Student: A tryptophan sits on a strand of this site, with arginines nearby and a helix off to one side. The target is the RNA chaperone Hfq from an Acidobacteriota bacterium, and the binder is an antibody Fv, numbered sequentially along each chain.

Target: MSDEQDLQNAYLNRLRREGQRVAVWLVSGKRLVGRVKGHDRFTVLLDLGGSEQLIFKHAMAAISPYREREAPSASV

Starting design: VH: DVQLKQSGPGLVQPSQSLSITCTVSGFSLALSGVHWVRQSPGKGLEWLGVIAMFDSTVYNAAFISRLTISKDNSKSQVFFKMNSLQANDTGIYYCGRNDEYGQIDYWGQGTSVTVSS VL: DIQMTQTTSSLSASLGDRVTISCRASQDIDDYLNWYQQKPDGTVKLLIYYASRLESGVPSRFSGSGSGTDYSLTISNLEQEDIATYFCQQTDRFPFTFGGGTKLEIK

Folding the sequences together gives this model.
């Protein structure tokens, strides 16, 4: 197992453990928002809040924290 | 000590290819994506694409037919190749490290590219 | 694609002034808005990310605000080193796009 895979696994495990919503950008241009529920060598499982989606890592362009949009503070 | 150092040519003939190597230090390409951005007099700053930590790439549709981004994690190098350059491709080309919200938190020094007519 | 507009392309101000640079997105970008400073020598530096978060090492006289489609960068107590061009960028969706820039000069 490469040091790179260990680092990536630690990162994904931290996201899963923290339960923070993330935005996942797919190479197709779609954005998914959910929580990391699990992962293996090839995939990440996202919980989308009523469904789950298994995503191949090679289809992921980016993953980042997602801040929930509150009731509109922009009404000011 | 995050650094992105760029190499590559300054003068390119029309229809030829541009190759730039971005050598990174102070972070791992296995944990961070790298973006490419150019700045031209006619179009300002343009995002060209990104190579992700999992090796997938996303290209700006305007460049996808002639742009290839690749990397070698063990050498800490990201490779940018763009074919069929024309005069309006003249500009400064940057690589930059992706961070949590898609921002580029560290930029390379830029590679000035002139496409002579 | 999301168009980012900085209507002011050039701005002159005095040392010590407070300046505000505006950026508008063609649609809601959910605070995925970043600000960059480009010095005359071409070096680029991140100032603000996610609309209002100050990047480490950036002076606190820089601040960001806004939401939805309308965002601003504020520089208080303007200093000589702030002579630069300032760009906004959205990262809500691909392709990421930049504003046209606002060049700041000190009179």
């Amino acid at each position: 197992m490469s040091d790179e895979q260990d680092l990536q696994n630690a990162y994904l495990n931290r996201l899963r453990r923290e339960g923070q919503r993330v935005a996942v950008w797919l190479v197709s241009g779609k954005r998914l928002v959910g929580r990391v529920k699990g992962h293996d060598r090839f995939t990440v499982l996202l919980d989308l809040g009523g469904s789950e989606q298994l995503i191949f890592k090679h289809a992921m362009a980016a993953i980042s924290p997602y801040r929930e949009r509150e009731a509109p503070s922009a009404s000011v | 000590d995050v650094q992105l150092k760029q190499s590559g040519p300054g003068l390119v003939q029309p229809s030829q290819s541009l190759s730039i190597t971005c050598t990174v230090s102070g972070f791992s390409l296995a944990l961070s994506g790298v973006h490419w951005v150019r700045q031209s007099p006619g179009k300002g700053l343009e995002w060209l694409g990104v190579i992700a930590m999992f090796d997938s790439t996303v290209y700006n549709a305007a460049f996808i037919s002639r742009l290839t981004i690749s990397k070698d994690n063990s050498k800490s190098q990201v490779f940018f190749k763009m074919n069929s350059l024309q005069a309006n491709d003249t500009g400064i080309y940057y690589c930059g490290r992706n961070d949590e919200y898609g921002q580029i938190d560290y930029w390379g020094q830029g590679t000035s590219v002139t496409v002579s007519s | 694609d999301i168009q980012m507009t900085q209507t002011t392309s050039s701005l002159s101000a005095s040392l010590g002034d407070r300046v505000t640079i505006s950026c508008r997105a063609s649609q809601d970008i959910d605070d995925y808005l970043n600000w960059y400073q480009q010095k005359p020598d071409g070096t680029v530096k991140l100032l603000i990310y996610y609309a209002s978060r100050l990047e480490s090492g950036v002076p606190s006289r820089f601040s960001g605000s806004g939401s939805g489609t309308d965002y601003s960068l504020t520089i208080s107590n303007l200093e000589q080193e702030d002579i630069a061009t300032y760009f906004c960028q959205q990262t809500d969706r691909f392709p990421f796009t930049f504003g046209g820039g606002t060049k700041l000069e000190i009179k």

How should I read what follows?

Tutor: Every structure and binding effect here is computed, and none is measured. We compare each variant with the working design, the best so far. At the start, heavy-chain CDR-H1 and CDR-H2 meet the target's helix around Gln8 and the stretch from Lys57 to Ala61. The light chain faces the target's tryptophan, Trp25, along with Arg31, Arg67 and Arg69.

Student: What happens with light-chain Arg93Ile? That CDR-L3 arginine rests against Trp25.

Tutor: Predicted binding is unchanged. Isoleucine only grazes the target's Gly29, and heavy-chain Glu100 loses its packing on Pro65. The arginine's contact with the ring seems dispensable, so we keep the starting design.

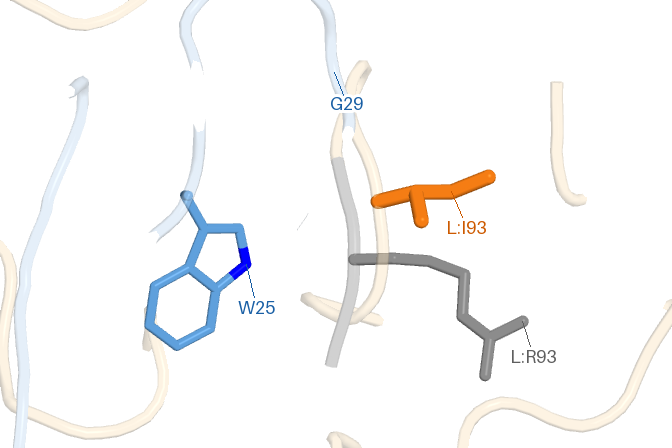
Light-chain Arg93Ile near the target's Trp25 and Gly29, with the old side chain gray, the new one orange and target residues blue. Throughout, dashed lines are the polar contacts of just the one model drawn; the discussion ignores those that don't recur across predictions.

Student: And light-chain Asp30Thr, in CDR-L1? The aspartate forms a salt bridge with the target's Arg69.

Tutor: This variant is expected to be a weaker binder. It has no reliable pose, so its contacts are unknown. Threonine is neutral, and losing the charge pair is a plausible cause.

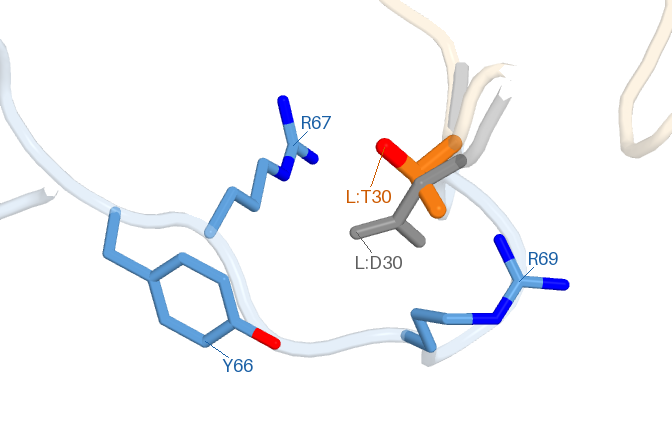
Light-chain Asp30Thr with the target's Tyr66, Arg67 and Arg69.

Student: In CDR-H2, heavy-chain Ser56 hydrogen-bonds to the backbone of the target's Met60. What about Ser56Leu?

Tutor: Computed binding goes down, and the complex cannot be placed with confidence. Leucine has no hydroxyl to make that bond, and it may be too bulky so close to the target's backbone.

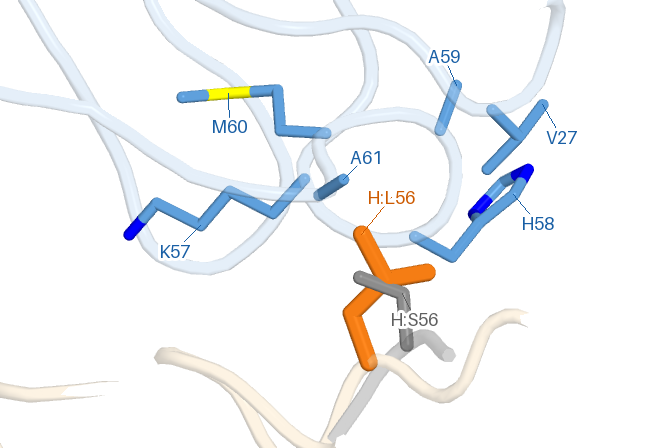
Heavy-chain Ser56Leu beside the target's Val27 and residues Lys57 to Ala61.

Student: Next door is heavy-chain Thr57Leu. The threonine only brushes the target's Val27.

Tutor: It is predicted to bind more weakly, again with an uncertain pose. So faint a contact doesn't explain the loss. Threonine's branched side chain may help CDR-H2 hold its shape, but that is a guess.

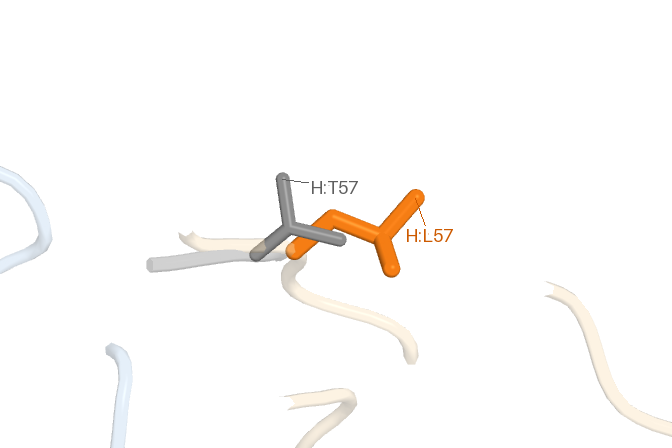
Heavy-chain Thr57Leu, with no target residue close enough to draw.

Student: How does light-chain Asp30Tyr fare, with an aromatic ring replacing the partner of Arg69?

Tutor: Predicted binding is reduced, and no dependable pose emerges. Tyrosine can stack against arginine, but here that possibility apparently doesn't make up for the missing negative charge.

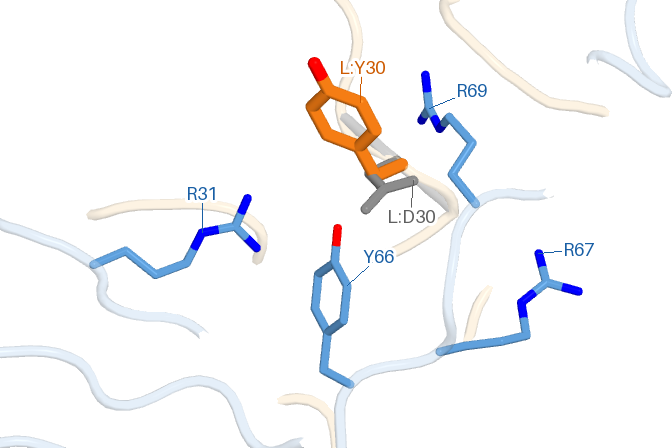
Light-chain Asp30Tyr laid onto the earlier design's pose, with the target's Arg31, Tyr66, Arg67 and Arg69.

Student: Heavy-chain Phe54, in CDR-H2, nestles against the target's Gln8, Lys57 and Met60. What does Phe54Ile do?

Tutor: The modelled interface deteriorates, leaving the binder's placement in doubt. Isoleucine is hydrophobic too, but shorter and branched. It probably cannot span those residues as a broad, flat ring does.

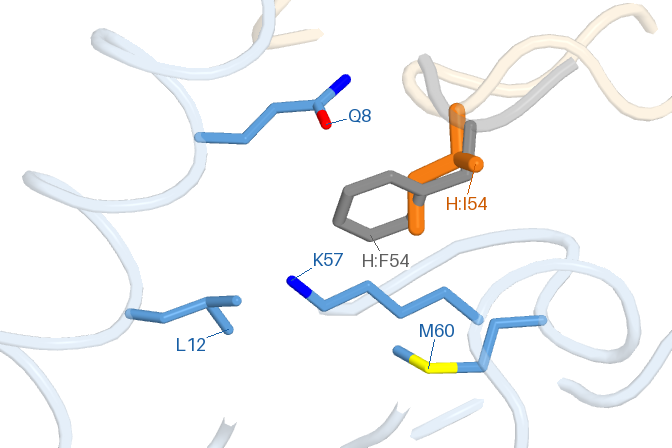
Heavy-chain Phe54Ile among the target's Gln8, Leu12, Lys57 and Met60.

Student: What of light-chain Asp30His, at the salt bridge to Arg69?

Tutor: It is expected to be a weaker binder, with no trustworthy pose. Threonine, tyrosine and histidine differ in size and shape, yet all can hydrogen-bond and none is normally negative. Charge is therefore the likeliest thing they lack beside this arginine-rich patch.

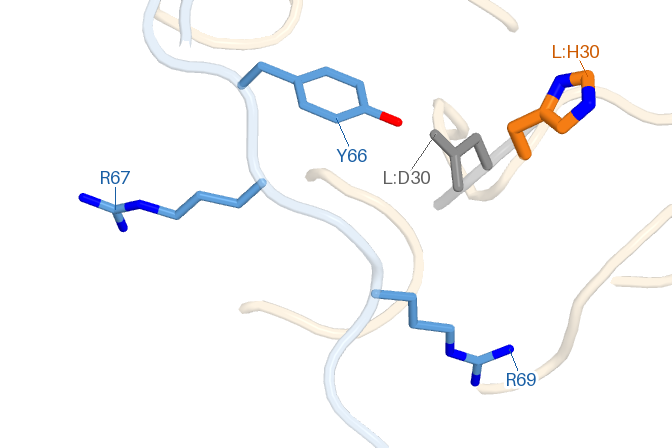
Light-chain Asp30His with the target's Tyr66, Arg67 and Arg69.

Student: Light-chain Tyr32, in CDR-L1, lightly touches the target's Ala23, Arg31 and Ser64 to Tyr66. What follows from Tyr32Asn?

Tutor: Computed binding stays about level. Asparagine makes no consistent target contact and the pose shifts. Light-chain Asp92 loses its salt bridge with Arg31, and heavy-chain Glu100 comes off Pro65. The contacts don't explain why this costs so little. We still keep the starting design.

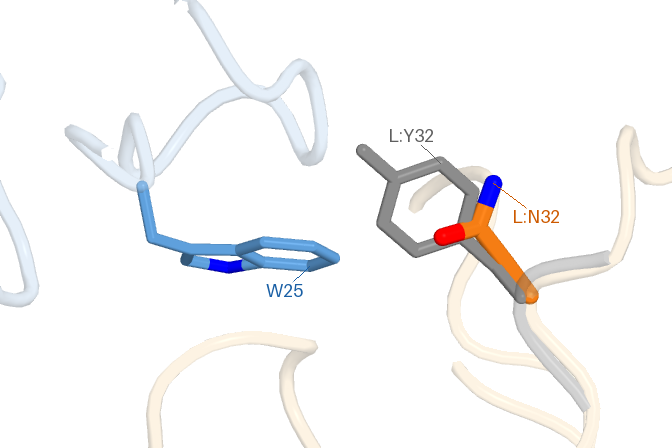
Light-chain Tyr32Asn near the target's Trp25, with the old binder laid onto the new pose.

Student: In CDR-H3, heavy-chain Glu100 has a backbone hydrogen bond with the target's Ser64 and lies against Pro65. What about Glu100Asp?

Tutor: This variant is predicted to bind more tightly, and it becomes the working design. Aspartate packs against Ser64 in place of those earlier contacts. It keeps the charge with one less methylene, so a shorter, less flexible side chain may fit this strand better.

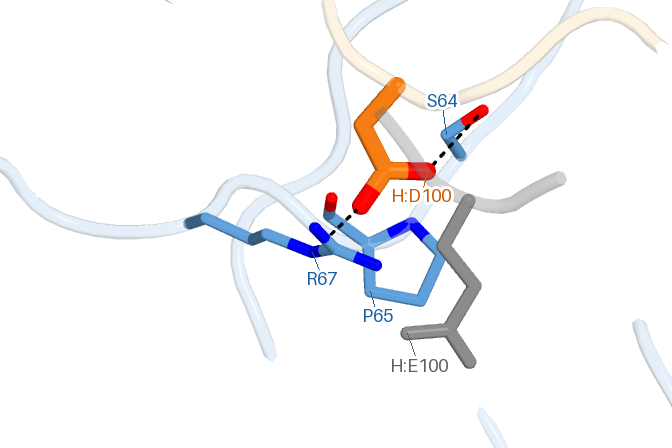
Heavy-chain Glu100Asp with the target's Ser64, Pro65 and Arg67.

Student: Nearby, heavy-chain Asn98 just reaches the target's Ala62. How does Asn98Gln compare?

Tutor: Computed binding goes up sharply, and the swap is carried forward with Asp100. Glutamine itself only skims Trp25, Ala62 and Ser64. Elsewhere, heavy-chain Tyr101 now packs against the target's Tyr66, light-chain Tyr50 hydrogen-bonds to that same residue, and light-chain Thr91 gains a backbone hydrogen bond with Trp25. The longer amide may work indirectly, settling the surrounding loops against the target.

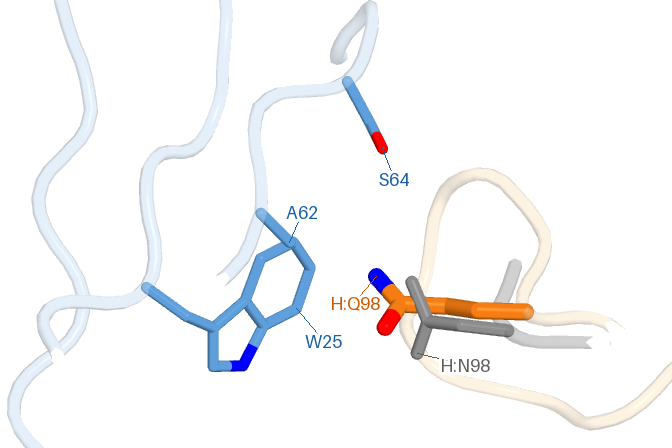
Heavy-chain Asn98Gln facing the target's Trp25, Ala62 and Ser64.

Student: Then light-chain Asp92Ser, in CDR-L3, where the aspartate pairs with the target's Arg31?

Tutor: Predicted binding is greatly reduced. Serine makes only glancing contact with Trp25 and Arg31. Heavy-chain Ser56 picks up the target's His58, but heavy-chain Met53 leaves Tyr11, and both new contacts with Tyr66 disappear. In this design, the salt bridge may help hold the wider interface in position.

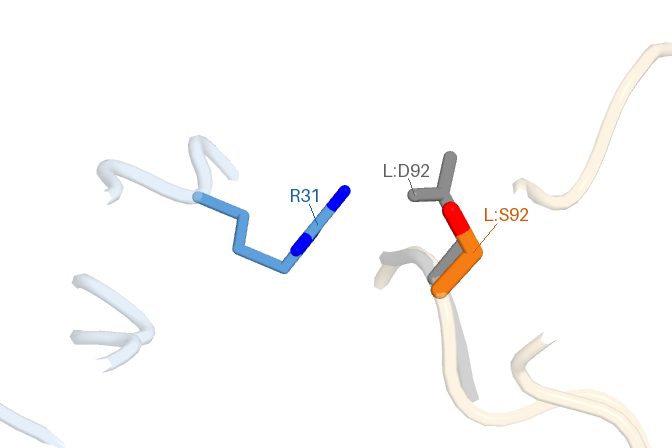
Light-chain Asp92Ser beside the target's Arg31.

Student: Heavy-chain Gly102, in CDR-H3, scarcely meets Trp25. What does Gly102Met do?

Tutor: The modelled interface improves, and Met102 joins the working design. It packs against the target's Trp25 and Ala62, although light-chain Thr91 gives up its bond with Trp25. Glycine has no side chain, so flexible, nonpolar methionine probably fills an empty space beside the indole ring.

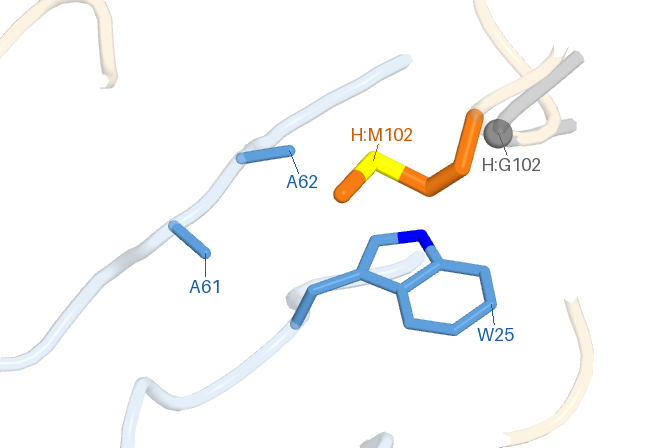
Heavy-chain Gly102Met with the target's Trp25, Ala61 and Ala62.

Student: And heavy-chain Phe54Tyr, at the ring lying against Gln8, Lys57 and Met60?

Tutor: Predicted binding is essentially unchanged, so phenylalanine stays. Tyrosine retains Gln8 and Lys57 but no longer packs against Met60, while heavy-chain Ala30 gains packing on Gln8. Together with the isoleucine result, this suggests that the ring matters and the hydroxyl adds nothing overall.

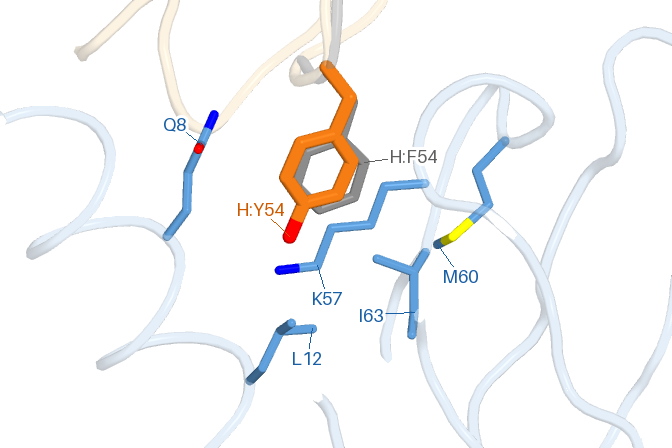
Heavy-chain Phe54Tyr among the target's Gln8, Leu12, Lys57, Met60 and Ile63.

Student: In the working design, light-chain Tyr32 now leans on the target's Trp25 and Arg31, and hydrogen-bonds to that arginine. What about Tyr32Trp?

Tutor: Computed binding holds steady, and we keep tyrosine. Tryptophan packs against Trp25, Arg31 and Tyr66, but the hydrogen bond goes. So does a salt bridge that light-chain Asp30 has by now formed with Arg31. Extra packing may roughly offset the polar losses.

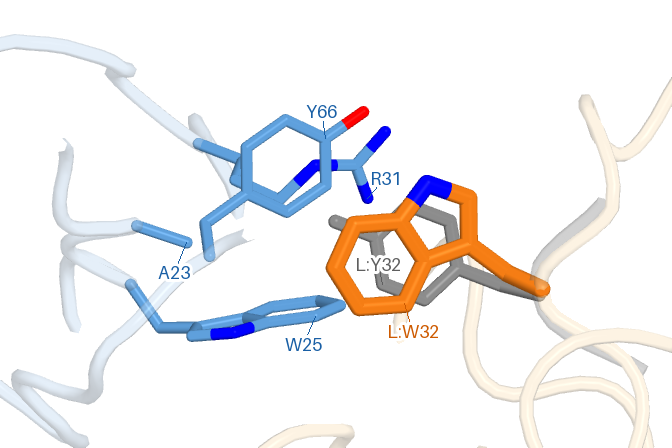
Light-chain Tyr32Trp with the target's Ala23, Trp25, Arg31 and Tyr66.

Student: What does light-chain Asp92Ser do with heavy-chain Met102 present? Asp92 now has both a salt bridge and a backbone hydrogen bond with Arg31.

Tutor: This time predicted binding is about the same, and aspartate stays. Serine preserves the backbone bond, and light-chain Ala51 gains contact with the target's Arg69. Met102 is the only sequence difference from the earlier comparison. Its packing, with light-chain Asp30 and Tyr32 also engaging Arg31, may make this salt bridge less necessary. The cost of a swap can depend heavily on the rest of the design.

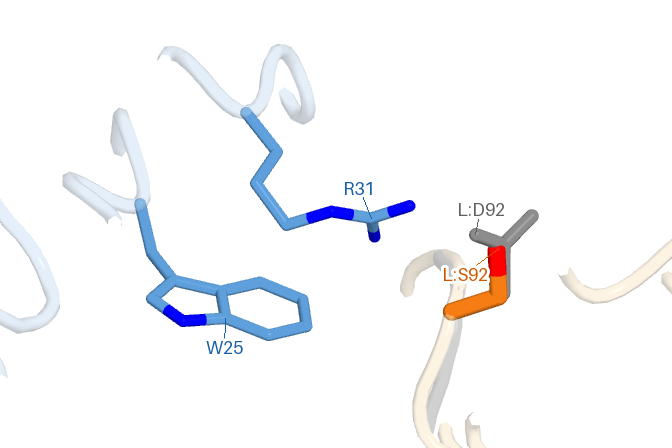
Light-chain Asp92Ser near the target's Trp25 and Arg31.

Student: Heavy-chain Gln98 is now in faint contact with the target's Ala61 and Ala62. How does Gln98Tyr do?

Tutor: It is predicted to bind more weakly. Tyrosine hydrogen-bonds to the backbone of Ala61 and packs against Ala62, so the contacts alone don't account for the drop. Perhaps the rigid ring strains the surrounding loops, while asparagine is too short to support them and glutamine fits.

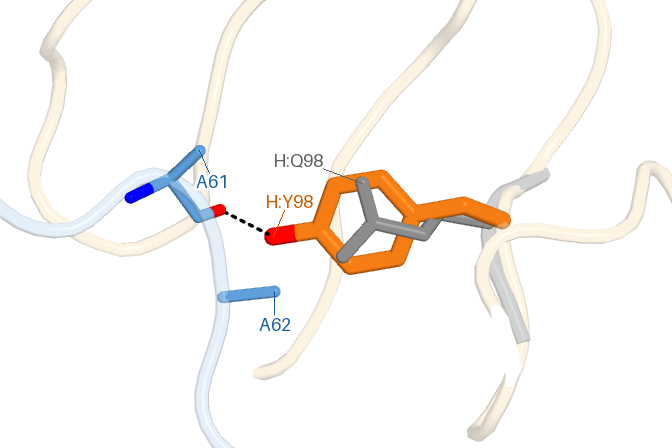
Heavy-chain Gln98Tyr with the target's Ala61 and Ala62.

Student: Heavy-chain Tyr101, in CDR-H3, packs against the target's Tyr66 and hydrogen-bonds to the backbone of Arg67. What happens with Tyr101Lys?

Tutor: Computed binding goes down. Lysine finds no lasting target contact, and heavy-chain Asp100 comes off Ser64. Light-chain Tyr50 trades Tyr66 and Arg69 for Arg67, while light-chain Thr91 regains its bond with Trp25. Losing the aromatic packing probably hurts, as may bringing a positive charge toward arginines.

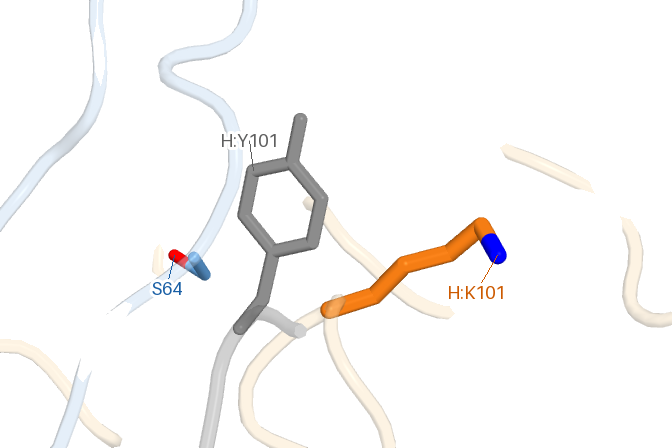
Heavy-chain Tyr101Lys near the target's Ser64, with the old binder laid onto the new pose.

Student: Which design comes out best overall?

Tutor: The one with heavy-chain Asn98Gln, Glu100Asp and Gly102Met, all in CDR-H3. It is predicted to bind far more tightly than the start, and its modelled interface is a confident one.

Final design: VH: DVQLKQSGPGLVQPSQSLSITCTVSGFSLALSGVHWVRQSPGKGLEWLGVIAMFDSTVYNAAFISRLTISKDNSKSQVFFKMNSLQANDTGIYYCGRQDDYMQIDYWGQGTSVTVSS VL: DIQMTQTTSSLSASLGDRVTISCRASQDIDDYLNWYQQKPDGTVKLLIYYASRLESGVPSRFSGSGSGTDYSLTISNLEQEDIATYFCQQTDRFPFTFGGGTKLEIK

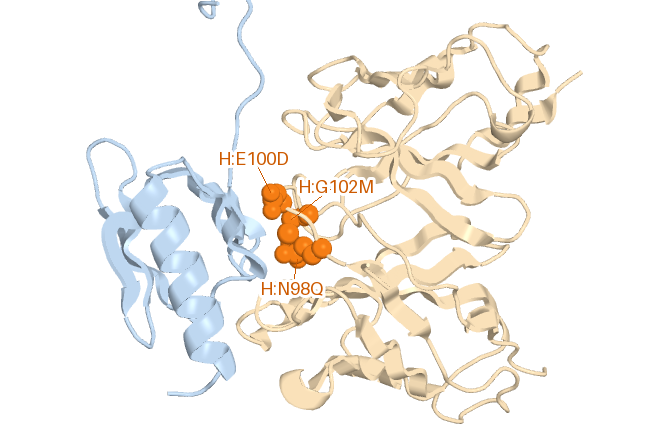
The final complex, with the target pale blue, the binder pale orange and the side chains that differ from the start as orange spheres.

Student: So what does this target want from a binder?

Tutor: Along the face running from its Trp25 to Tyr66, the predictions favor a closely fitted heavy-chain CDR-H3. That means a flexible amide, glutamine, at 98, a short acid at 100, tyrosine at 101 against Tyr66, and nonpolar methionine at 102 against Trp25 and Ala62.

Near the target's Gln8, Lys57 and Met60, they favor an aromatic ring at heavy-chain 54 and a small hydrogen-bonding serine at 56, with threonine kept at 57. Facing the arginines, they favor aspartate at light-chain 30, judging from swaps in the starting design. Aspartate is also the safer choice at light-chain 92, though it matters much less once heavy-chain Met102 is present. Light-chain 32 and 93 tolerate the swaps tried.

They argue against removing the charge at light-chain 30 and, in the heavy chain, against isoleucine at 54, leucine at 56 or 57, tyrosine at 98 and lysine at 101.